Researcher: The target is thioredoxin from Paraliobacillus: MVPIVKDNLPVADELGAMTFIHSPFCGTCHLARQILVKIEEEAGKNLFNEMNAALFPAFMQNKKIESVPCLFTISMNGEEQRIYSFEKMAQLSSALTHNG

The starting antibody Fv, with heavy (HC) and light (LC) chains each numbered sequentially, is: VH: EVQLVESGGGLVQPGGSLRLSCAASGFTFSDYDMSWVRQAPGKGLEWVSVISDDGDTRYADSVKGRFTISRHNSKNTLYLQMNSLRAEDTAVYYCARYYVSLDVWGQGTTVTVSS VL: DIVMTQSPSFLSASVGDRVTITCRASQGSEKTLLAWYQQKPGKAPKLLIYAASILQSGVPSRFSGSGSGTEFTLTISSLQPEDFATYYCQQYNDYGESTFGQGTKLEIK

A model of the two together, with the target as the first chain:
Amino acid sequence: MVPIVKDNLPVADELGAMTFIHSPFCGTCHLARQILVKIEEEAGKNLFNEMNAALFPAFMQNKKIESVPCLFTISMNGEEQRIYSFEKMAQLSSALTHNG
Amino acid sequence: EVQLVESGGGLVQPGGSLRLSCAASGFTFSDYDMSWVRQAPGKGLEWVSVISDDGDTRYADSVKGRFTISRHNSKNTLYLQMNSLRAEDTAVYYCARYYVSLDVWGQGTTVTVSS
Amino acid sequence: DIVMTQSPSFLSASVGDRVTITCRASQGSEKTLLAWYQQKPGKAPKLLIYAASILQSGVPSRFSGSGSGTEFTLTISSLQPEDFATYYCQQYNDYGESTFGQGTKLEIK
């Protein structure tokens, strides 16, 4: 995954961006991270950004991120999704490797 | 090649103890969660225990307080210490790597608890 | 406690048939996932599908998984001789705690 830092924050707002939002205090983020890492391994490339929610409170508020882990996505049409379900994270991410 | 090889099974009397070992090879053992799953003769699969890469442990209610999962990362070895064994603990015990699911399994080792 | 119920418990089919096995969880969660395993007599289980629908590497494409929440399906699109086995579903959470279904034995007709 590609880490989001202050210098590259706009990358998380690009069309087609997929950002894994986590926290060091999140006991449930381990499995979500494994799902996304496994998908990147099968694709042989980075697919996701990685953002520590504690470092970007304005982004969390502006994008209305309610909890972690969250996979935040922006479609090519600019539609935003906030995915909290592990099944949906896996299904959406797998469709991207399947098509591409 | 990724491999898991269990050992330490055998015949034991009720109330006895056994320690199972699982030797891992072909992957970075310390990076992965590990699990024990058992199967009684002619029965289905039953999850027993899991240990995370950082040492957190969870147990099925049926074994909690009697079994202890552990790992020795420098030896690439997973363990299951089984105490206060009962007849219902008779099963084949599988070691498995946990990566999103149980993606690699050992061959199993047989534990028989009988008078 | 989570109970995983498979249907049917026993299935007889012919080579070339389309086979469907269902798995129902007593409870679902946004923090749980489902996997499917194949087990042949005297052998360890083999992972077929993880996260309800993702095919494990090296598993033939005739296997597929679907469903979400509490109801899930494993499908074999054209049954092969090597597919006669027992199939298990498993629900697991973010801590690795899990429950298996009782199994579905698939036999040759």
């Amino acid at each position: 995954m590609v880490p989001i830092v202050k210098d590259n924050l706009p990358v998380a707002d690009e069309l087609g961006a997929m950002t894994f939002i986590h926290s060091p205090f999140c006991g449930t983020c381990h499995l979500a991270r494994q799902i996304l890492v496994k998908i990147e391994e099968e694709a042989g490339k980075n697919l996701f950004n990685e953002m520590n929610a504690a470092l970007f409170p304005a982004f969390m508020q502006n994008k209305k991120i309610e909890s972690v882990p969250c996979l935040f996505t922006i479609s090519m049409n600019g539609e935003e999704q906030r995915i909290y379900s592990f099944e949906k994270m896996a299904q959406l991410s797998s469709a991207l490797t399947h098509n591409g | 090649e990724v491999q898991l090889v269990e050992s330490g099974g055998g015949l034991v009397q009720p109330g006895g103890s056994l320690r199972l070992s699982c030797a891992a090879s072909g992957f970075t053992f310390s990076d992965y969660d590990m699990s024990w799953v058992r199967q009684a003769p002619g029965k289905g699969l039953e999850w027993v225990s899991v240990i995370s890469d950082d040492g957190d442990t969870r147990y099925a209610d049926s074994v909690k307080g009697r079994f202890t999962i552990s790992r020795h990362n420098s030896k690439n070895t997973l363990y299951l210490q089984m105490n206060s064994l009962r007849a219902e603990d008779t099963a084949v015990y599988y070691c498995a790597r946990y990566y999103v699911s149980l993606d690699v399994w050992g061959q199993g080792t047989t534990v028989t608890v009988s008078s | 406690d989570i109970v995983m119920t498979q249907s049917p418990s026993f299935l007889s089919a012919s080579v070339g048939d389309r086979v469907t096995i269902t798995c129902r969880a007593s409870q679902g969660s946004e923090k749980t996932l489902l996997a499917w395993y194949q087990q042949k007599p005297g052998k360890a289980p083999k992972l077929l599908i993880y996260a309800a629908s993702i095919l494990q590497s090296g598993v033939p494409s005739r296997f597929s998984g679907s469903g979400s929440g509490t109801e899930f399906t494993l499908t074999i699109s054209s049954l092969q001789p090597e597919d006669f086995a027992t199939y298990y579903c498993q629900q697991y959470n973010d801590y690795g705690e899990s429950t298996f279904g009782q199994g579905t034995k698939l036999e040759i007709k």

Modeller: All structures and binding effects here are computed, not measured.

Researcher: Round 1 changes LC Glu30 to Tyr and LC Leu33 to Asn in CDR-L1. The glutamate lies against target Tyr84 and Ser85 and pairs its backbone with Phe86, while the leucine contacts target Leu31, Ile35, Phe86 and Glu87. What happens?

Modeller: The modelled interface deteriorates, so the starting design remains the current lead. The antibody sits differently, with the tyrosine only brushing the target and the asparagine against target Thr28. A polar side chain probably covers the hydrophobic patch poorly, though either mutation could be responsible.

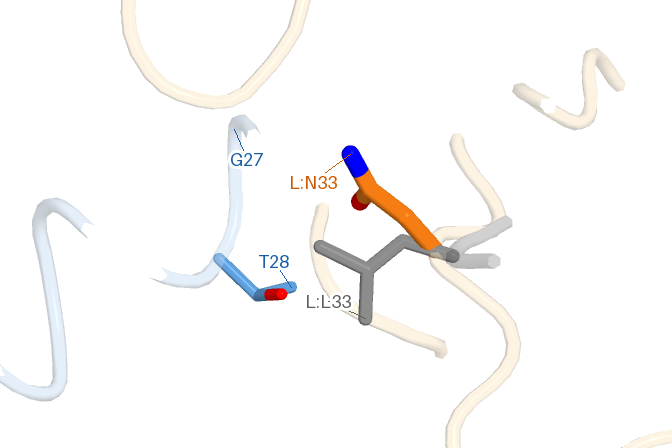
LC Leu33 to Asn near target Gly27 and Thr28, with the old binder overlaid on the new pose, the old side chain gray, the new one orange and target residues blue. The close-ups each come from a single predicted structure, whose polar contacts are dashed; the text follows the consensus of the predictions, so the two can differ.

Researcher: Round 2 is LC Leu34 to Arg, also in CDR-L1. The leucine just reaches target Glu87.

Modeller: Predicted affinity increases, and this becomes the current lead. The arginine rests against target Glu87, forming a salt bridge and a backbone hydrogen bond. Pairing with that negative charge seems to outweigh a lost contact between LC Tyr92 and target Leu31.

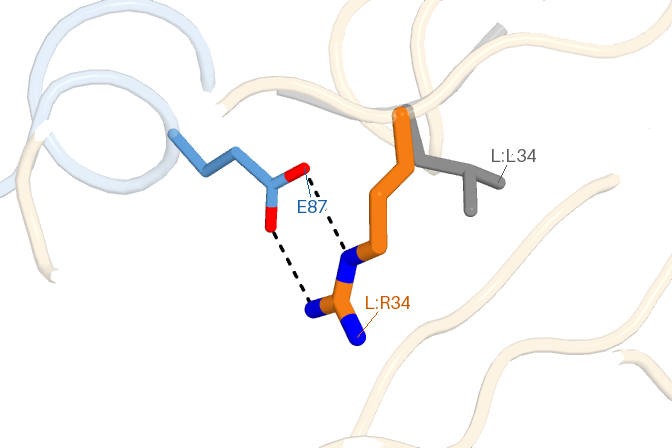
LC Leu34 to Arg beside target Glu87.

Researcher: Round 3 pairs HC Val100 to Trp in CDR-H3 with LC Lys31 to Ile in CDR-L1. The valine sits against target Gln34, Ile35 and Lys38. The lysine hydrogen-bonds to target Thr28 and contacts Phe86.

Modeller: That is a large predicted loss, and the pair is dropped. The antibody cannot be placed reliably, so its new contacts are unknown. Tryptophan may be too bulky against the target helix, and isoleucine has no side-chain hydrogen-bond donor, but their effects cannot be separated.

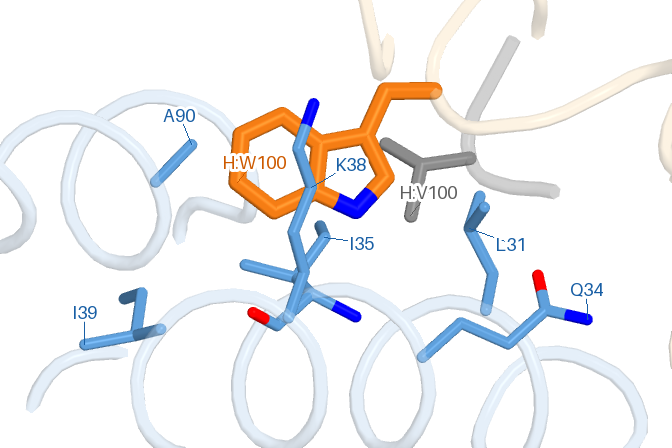
HC Val100 to Trp among target Leu31, Gln34, Ile35 and Lys38.

Researcher: What about round 4, LC Thr32 to Ser with LC Leu33 to Ile? In CDR-L1, the threonine grazes target Phe86 and Glu87, and the leucine contacts both, plus target Leu31 and Ile35.

Modeller: The prediction hardly moves, and the current lead stays. Serine keeps the same light touch, while isoleucine retains packing against target Ile35 and Phe86 only. Keeping hydrophobic cover on those two may be enough.

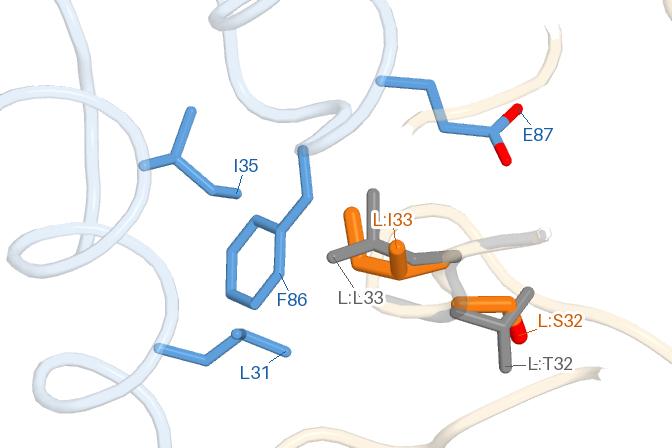
LC Thr32 to Ser and LC Leu33 to Ile with target Leu31, Ile35, Phe86 and Glu87.

Researcher: Round 5 takes LC Ala51 to Tyr in CDR-L2, where the alanine lightly touches target Glu87 and Ala90.

Modeller: It is strongly disfavored by the calculation, so alanine stays. No dependable binding arrangement emerges. My inference is that the loop lies too close to the target to fit an aromatic ring: a residue with little contact need not have room around it.

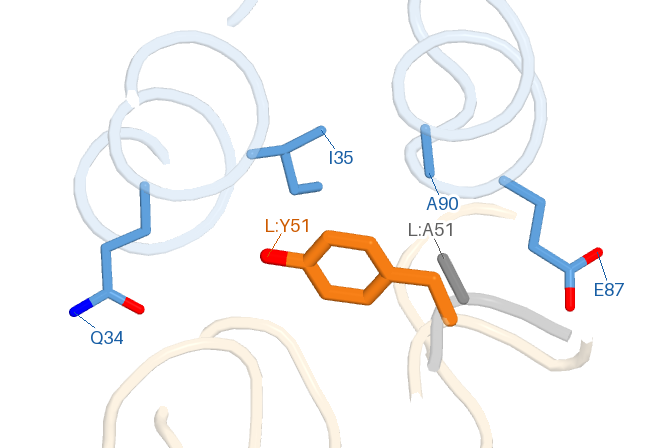
LC Ala51 to Tyr with target Gln34, Ile35, Glu87 and Ala90.

Researcher: Round 6 is HC Tyr98 to Leu in CDR-H3. The tyrosine skims target Leu31 and Gln34.

Modeller: The two designs come out about level, and the mutation is not kept. Leucine makes only faint contact with target Gln34, while LC Tyr92 regains its packing against target Leu31. The ring apparently contributes little in this design, or the regained contact compensates.

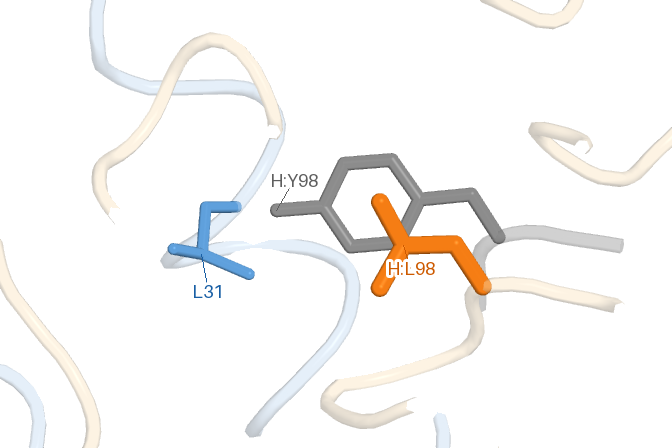
HC Tyr98 to Leu near target Leu31.

Researcher: And round 7, LC Ile54 to Thr? This CDR-L2 isoleucine rests on target Ala90.

Modeller: Predicted affinity decreases, so isoleucine is retained. Threonine scarcely reaches target Ala90, and a new hydrogen bond from HC Asp33 to target Gln34 does not rescue the design. The larger, nonpolar side chain probably covers the alanine's methyl group better.

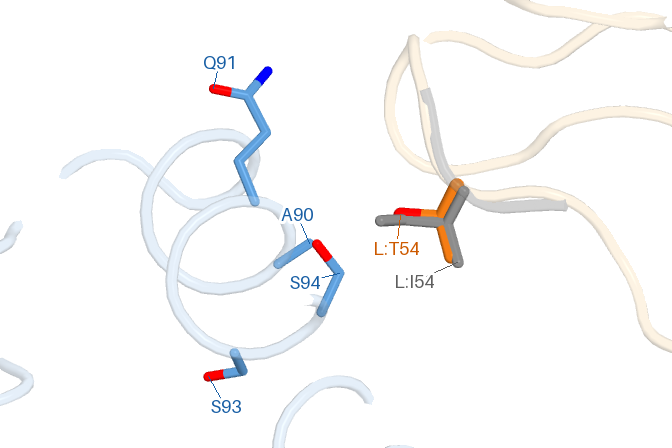
LC Ile54 to Thr with target Ala90, Gln91, Ser93 and Ser94.

Researcher: Round 8 combines LC Ala52 to Gly in CDR-L2 with LC Asp94 to Gly in CDR-L3. The alanine grazes target Glu87, and the aspartate lies against target Thr28.

Modeller: This comes out ahead in the prediction, and both glycines join LC Arg34 in the current lead. LC Gly52 makes a backbone hydrogen bond to target Glu87, while LC Gly94 brushes target Gly27, Thr28, Leu31 and Phe86. Elsewhere, HC Asp33 hydrogen-bonds to target Gln34, HC Tyr98 settles against target Leu31 and LC Ile54 reaches target Gln91, though HC Tyr99 loses its packing with target Gln34. Removing side chains may let the loops seat more closely, but neither mutation can take the credit alone.

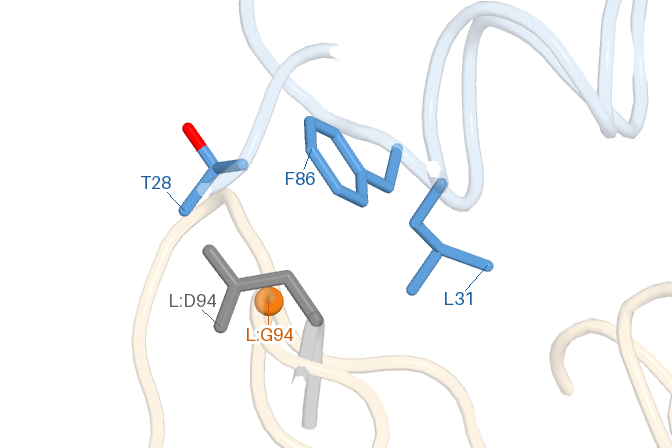
LC Asp94 to Gly with target Thr28, Leu31 and Phe86.

Researcher: Round 9 changes LC Gly94 to His, at the spot that now lightly touches target Gly27, Thr28, Leu31 and Phe86.

Modeller: The modelled interface deteriorates sharply, and glycine stays. Histidine presses against target Thr28 and Leu31, but the hydrogen bonds from LC Lys31 to target Thr28 and LC Gly52 to target Glu87 disappear, as does LC Glu30's packing with target Tyr84. Bulk here seems to buy local contact by unseating other loops.

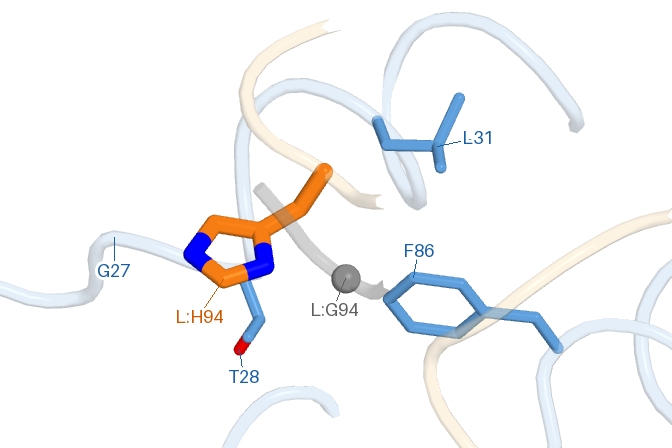
LC Gly94 to His with target Gly27, Thr28, Leu31 and Phe86.

Researcher: Round 10 is HC Ser52 to Thr in CDR-H2. The serine makes marginal contact with target His30.

Modeller: Predicted binding is essentially unchanged, and serine is kept. Threonine fits against target His30, while LC Ile54 loses its packing with target Gln91. The two small changes may cancel.

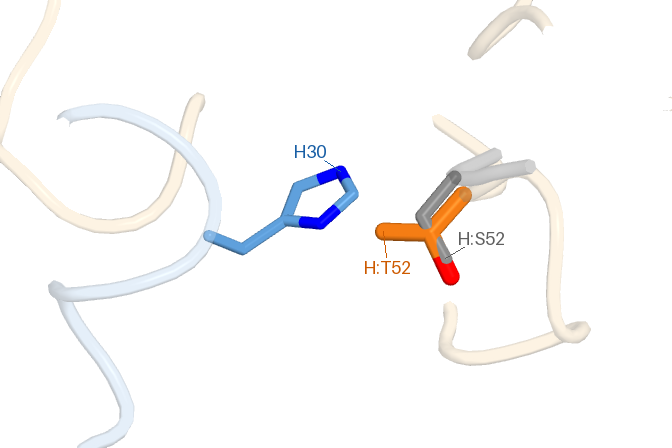
HC Ser52 to Thr beside target His30.

Researcher: Round 11 brings HC Asp53 to Ala in CDR-H2 and LC Ser53 to Leu in CDR-L2. The aspartate grazes target His30, and the serine hydrogen-bonds to target Gln91.

Modeller: The calculation shows no clear preference, so neither is carried forward. Alanine has no consistent target contact, and leucine lies against target Gln91 without the hydrogen bond. Packing may substitute for that bond, and the aspartate looks peripheral.

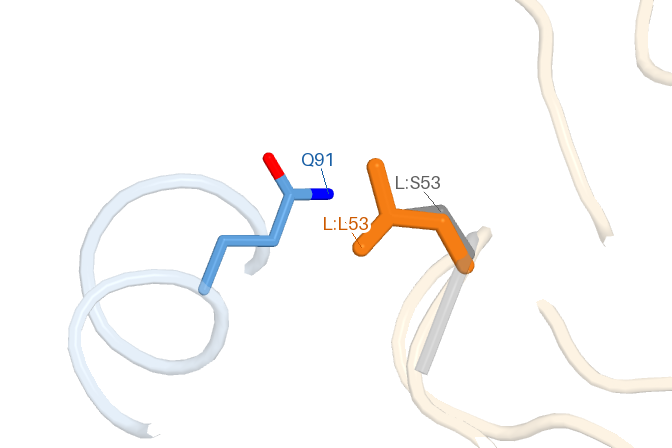
LC Ser53 to Leu beside target Gln91.

Researcher: How does HC Ser52 to His fare in round 12? This is again the serine that just reaches target His30.

Modeller: It comes out behind in the prediction and is set aside. The new ring contacts target His30, but HC Tyr98 loses its packing with target Leu31, and LC Ala51 its backbone hydrogen bond to target Gln91. LC Lys31 also switches its hydrogen bond from target Thr28 to the backbone of target Val68. Since threonine is tolerated, the larger ring probably shifts the wider interface.

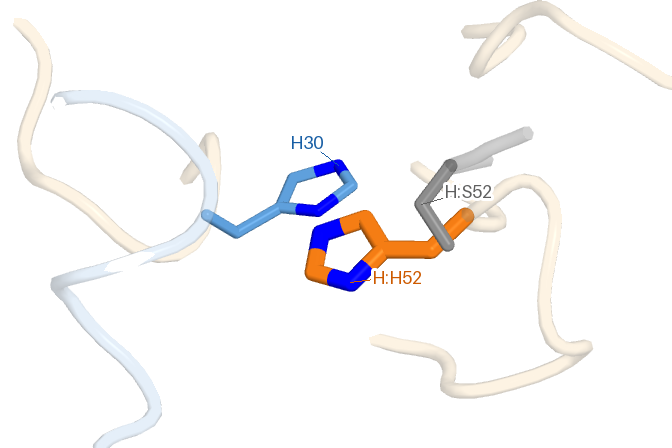
HC Ser52 to His beside target His30.

Researcher: Round 13 makes LC Gly94 to Ala and LC Tyr95 to Pro in CDR-L3. The tyrosine covers target Gly27 and Thr28, which the glycine also brushes.

Modeller: The result is a predicted loss, leaving the current lead in place. Neither new residue holds a steady target contact. HC Asp33 and HC Val100 lose their hydrogen bonds to target Gln34, and the former no longer packs against target His30. Both substitutions restrict the backbone and may reshape the loop, though their shares are unknown.

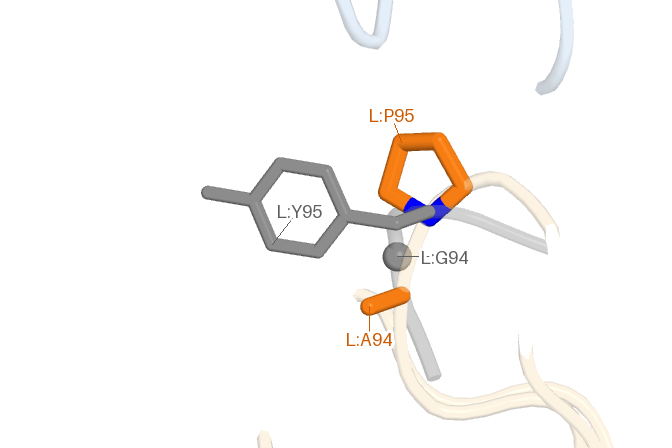
LC Gly94 to Ala and LC Tyr95 to Pro, with the old binder overlaid on the new pose and no target residue near enough to draw.

Researcher: Round 14 joins LC Lys31 to Met with LC Ala51 to His. The lysine hydrogen-bonds to target Thr28 and touches Phe86, and the alanine now has a backbone hydrogen bond to target Gln91.

Modeller: Predicted affinity decreases steeply, and both are discarded. The complex is too uncertain to read contacts from. Crowding by a ring at LC position 51 would fit round 5, but losing the lysine would fit round 3, so either or both may matter.

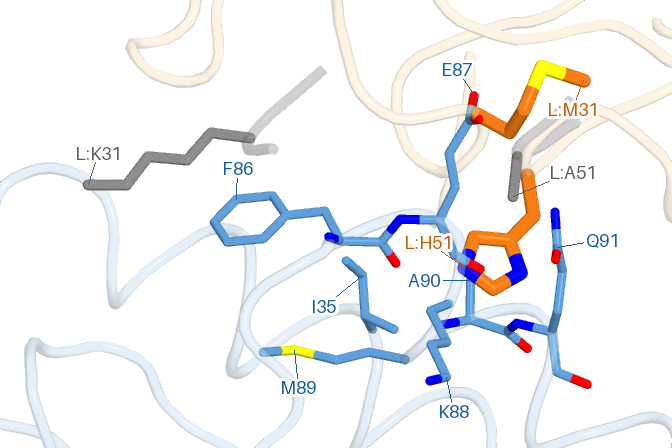
LC Lys31 to Met and LC Ala51 to His, overlaid on the earlier design's pose, with target Ile35, Phe86, Glu87, Ala90 and Gln91.

Researcher: Round 15 is LC Tyr95 to Asn alone, replacing the ring that lies over target Gly27 and Thr28.

Modeller: There is no appreciable predicted gain or loss, and tyrosine stays. Asparagine only skims the same two residues, so the ring's packing appears dispensable. That suggests round 13 suffers from the proline or the neighboring alanine more than from removing tyrosine.

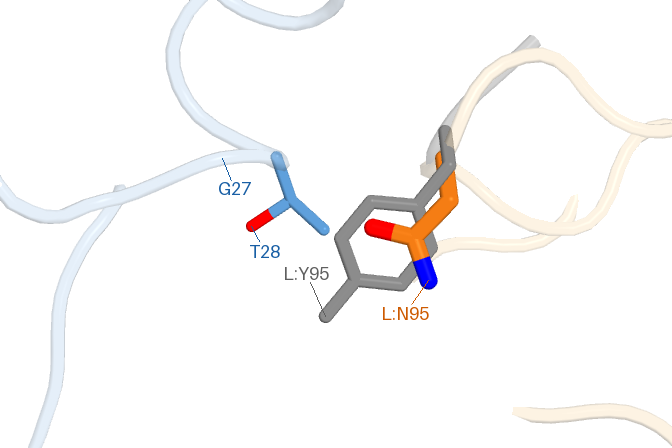
LC Tyr95 to Asn with target Gly27 and Thr28.

Researcher: Round 16 tries LC Gly94 to Ser, at the glycine's light contact with target Gly27, Thr28, Leu31 and Phe86.

Modeller: Serine is disfavored by the calculation and is not adopted. It packs against target Thr28, and HC Tyr99 regains target Gln34. However, HC Asp33 and HC Val100 lose their hydrogen bonds to that glutamine, and HC Tyr98 its packing with target Leu31. Even a small side chain here seems to disturb how the heavy chain sits.

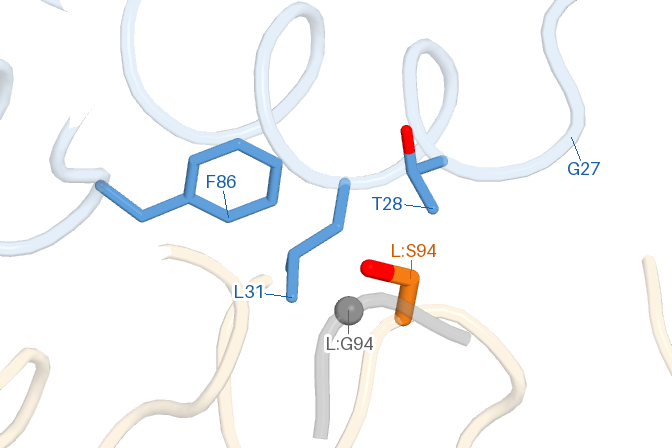
LC Gly94 to Ser with target Gly27, Thr28, Leu31 and Phe86.

Researcher: Round 17 pairs HC Val100 to Leu with the framework mutation LC Tyr50 to Met. The valine contacts target Gln34, Ile35 and Lys38, with a backbone hydrogen bond to the glutamine. The tyrosine lies against target Lys38 and hydrogen-bonds to Glu42.

Modeller: The pair comes out far behind in the prediction, so the current lead stands. Leucine still packs against target Gln34 and Ile35, and methionine against target Lys38, but both hydrogen bonds are gone. Methionine lacks a hydroxyl to offer the glutamate, and leucine may fit the helix less well than compact valine. Either could drive the loss.

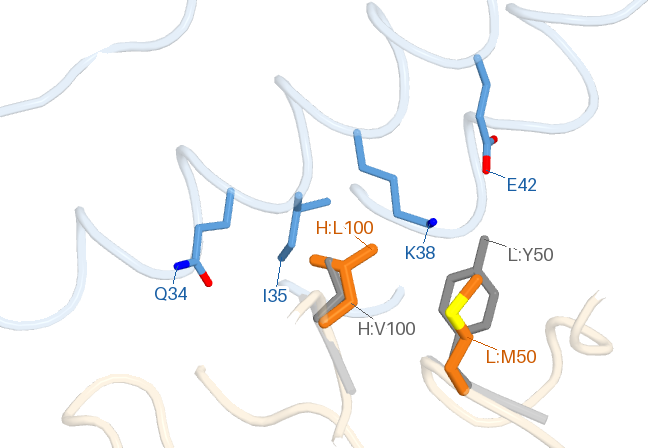
HC Val100 to Leu and LC Tyr50 to Met with target Gln34, Ile35, Lys38 and Glu42.

Researcher: Round 18 changes HC Tyr99 to Val in CDR-H3 and LC Gly52 to Pro. The tyrosine packs against target Lys38 and Glu41, hydrogen-bonding to the lysine's backbone and to the glutamate. The glycine has its backbone hydrogen bond to target Glu87.

Modeller: Predicted affinity stays about the same, and neither is kept. Valine contacts target Lys38 and proline target Glu87. The hydrogen bonds you list vanish, along with those from HC Val100 to target Gln34 and LC Ser53 to target Gln91. The contacts do not explain why this costs so little.

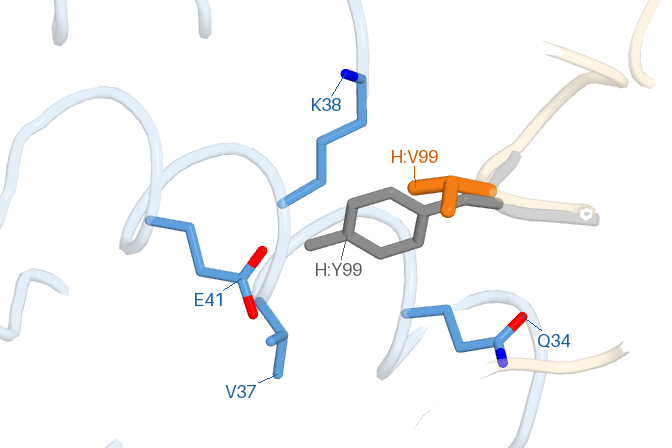
HC Tyr99 to Val with target Gln34, Val37, Lys38 and Glu41.

Researcher: Which design is best overall?

Modeller: The one from round 8, carrying LC Leu34 to Arg, LC Ala52 to Gly and LC Asp94 to Gly. It shows a large predicted gain over the start, and its interface is modelled with confidence.

Its sequence is: VH: EVQLVESGGGLVQPGGSLRLSCAASGFTFSDYDMSWVRQAPGKGLEWVSVISDDGDTRYADSVKGRFTISRHNSKNTLYLQMNSLRAEDTAVYYCARYYVSLDVWGQGTTVTVSS VL: DIVMTQSPSFLSASVGDRVTITCRASQGSEKTLRAWYQQKPGKAPKLLIYAGSILQSGVPSRFSGSGSGTEFTLTISSLQPEDFATYYCQQYNGYGESTFGQGTKLEIK

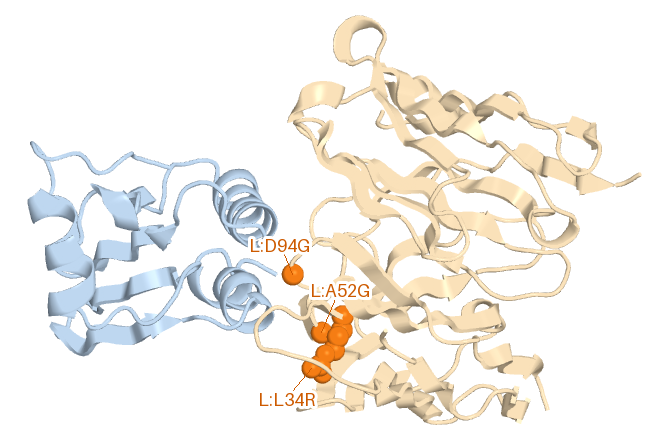
The whole final complex, with the target pale blue, the binder pale orange and side chains that differ from the start as orange spheres.

Researcher: So what does this target want from a binder?

Modeller: The predictions favor arginine at LC 34 to pair with target Glu87, a hydrophobic leucine or isoleucine at LC 33 over target Ile35 and Phe86, and isoleucine at LC 54 against target Ala90. They also favor very small residues where the loops appear to approach closely: alanine at LC 51 and glycine at LC 94.

With less certainty, because these change only in pairs, they favor compact HC Val100 against the target helix, LC Tyr50 with its hydroxyl toward target Glu42, LC Lys31 bonding to target Thr28, and LC Glu30's backbone pairing with target Phe86. HC 53, 98 and 99 and LC 32, 52, 53 and 95 each tolerate at least one replacement.

The changes to avoid, by these predictions, are rings at LC 51 or HC 52, a side chain at LC 94, and polar replacements for the hydrophobic contacts. A new local contact is often a poor trade when it displaces contacts elsewhere.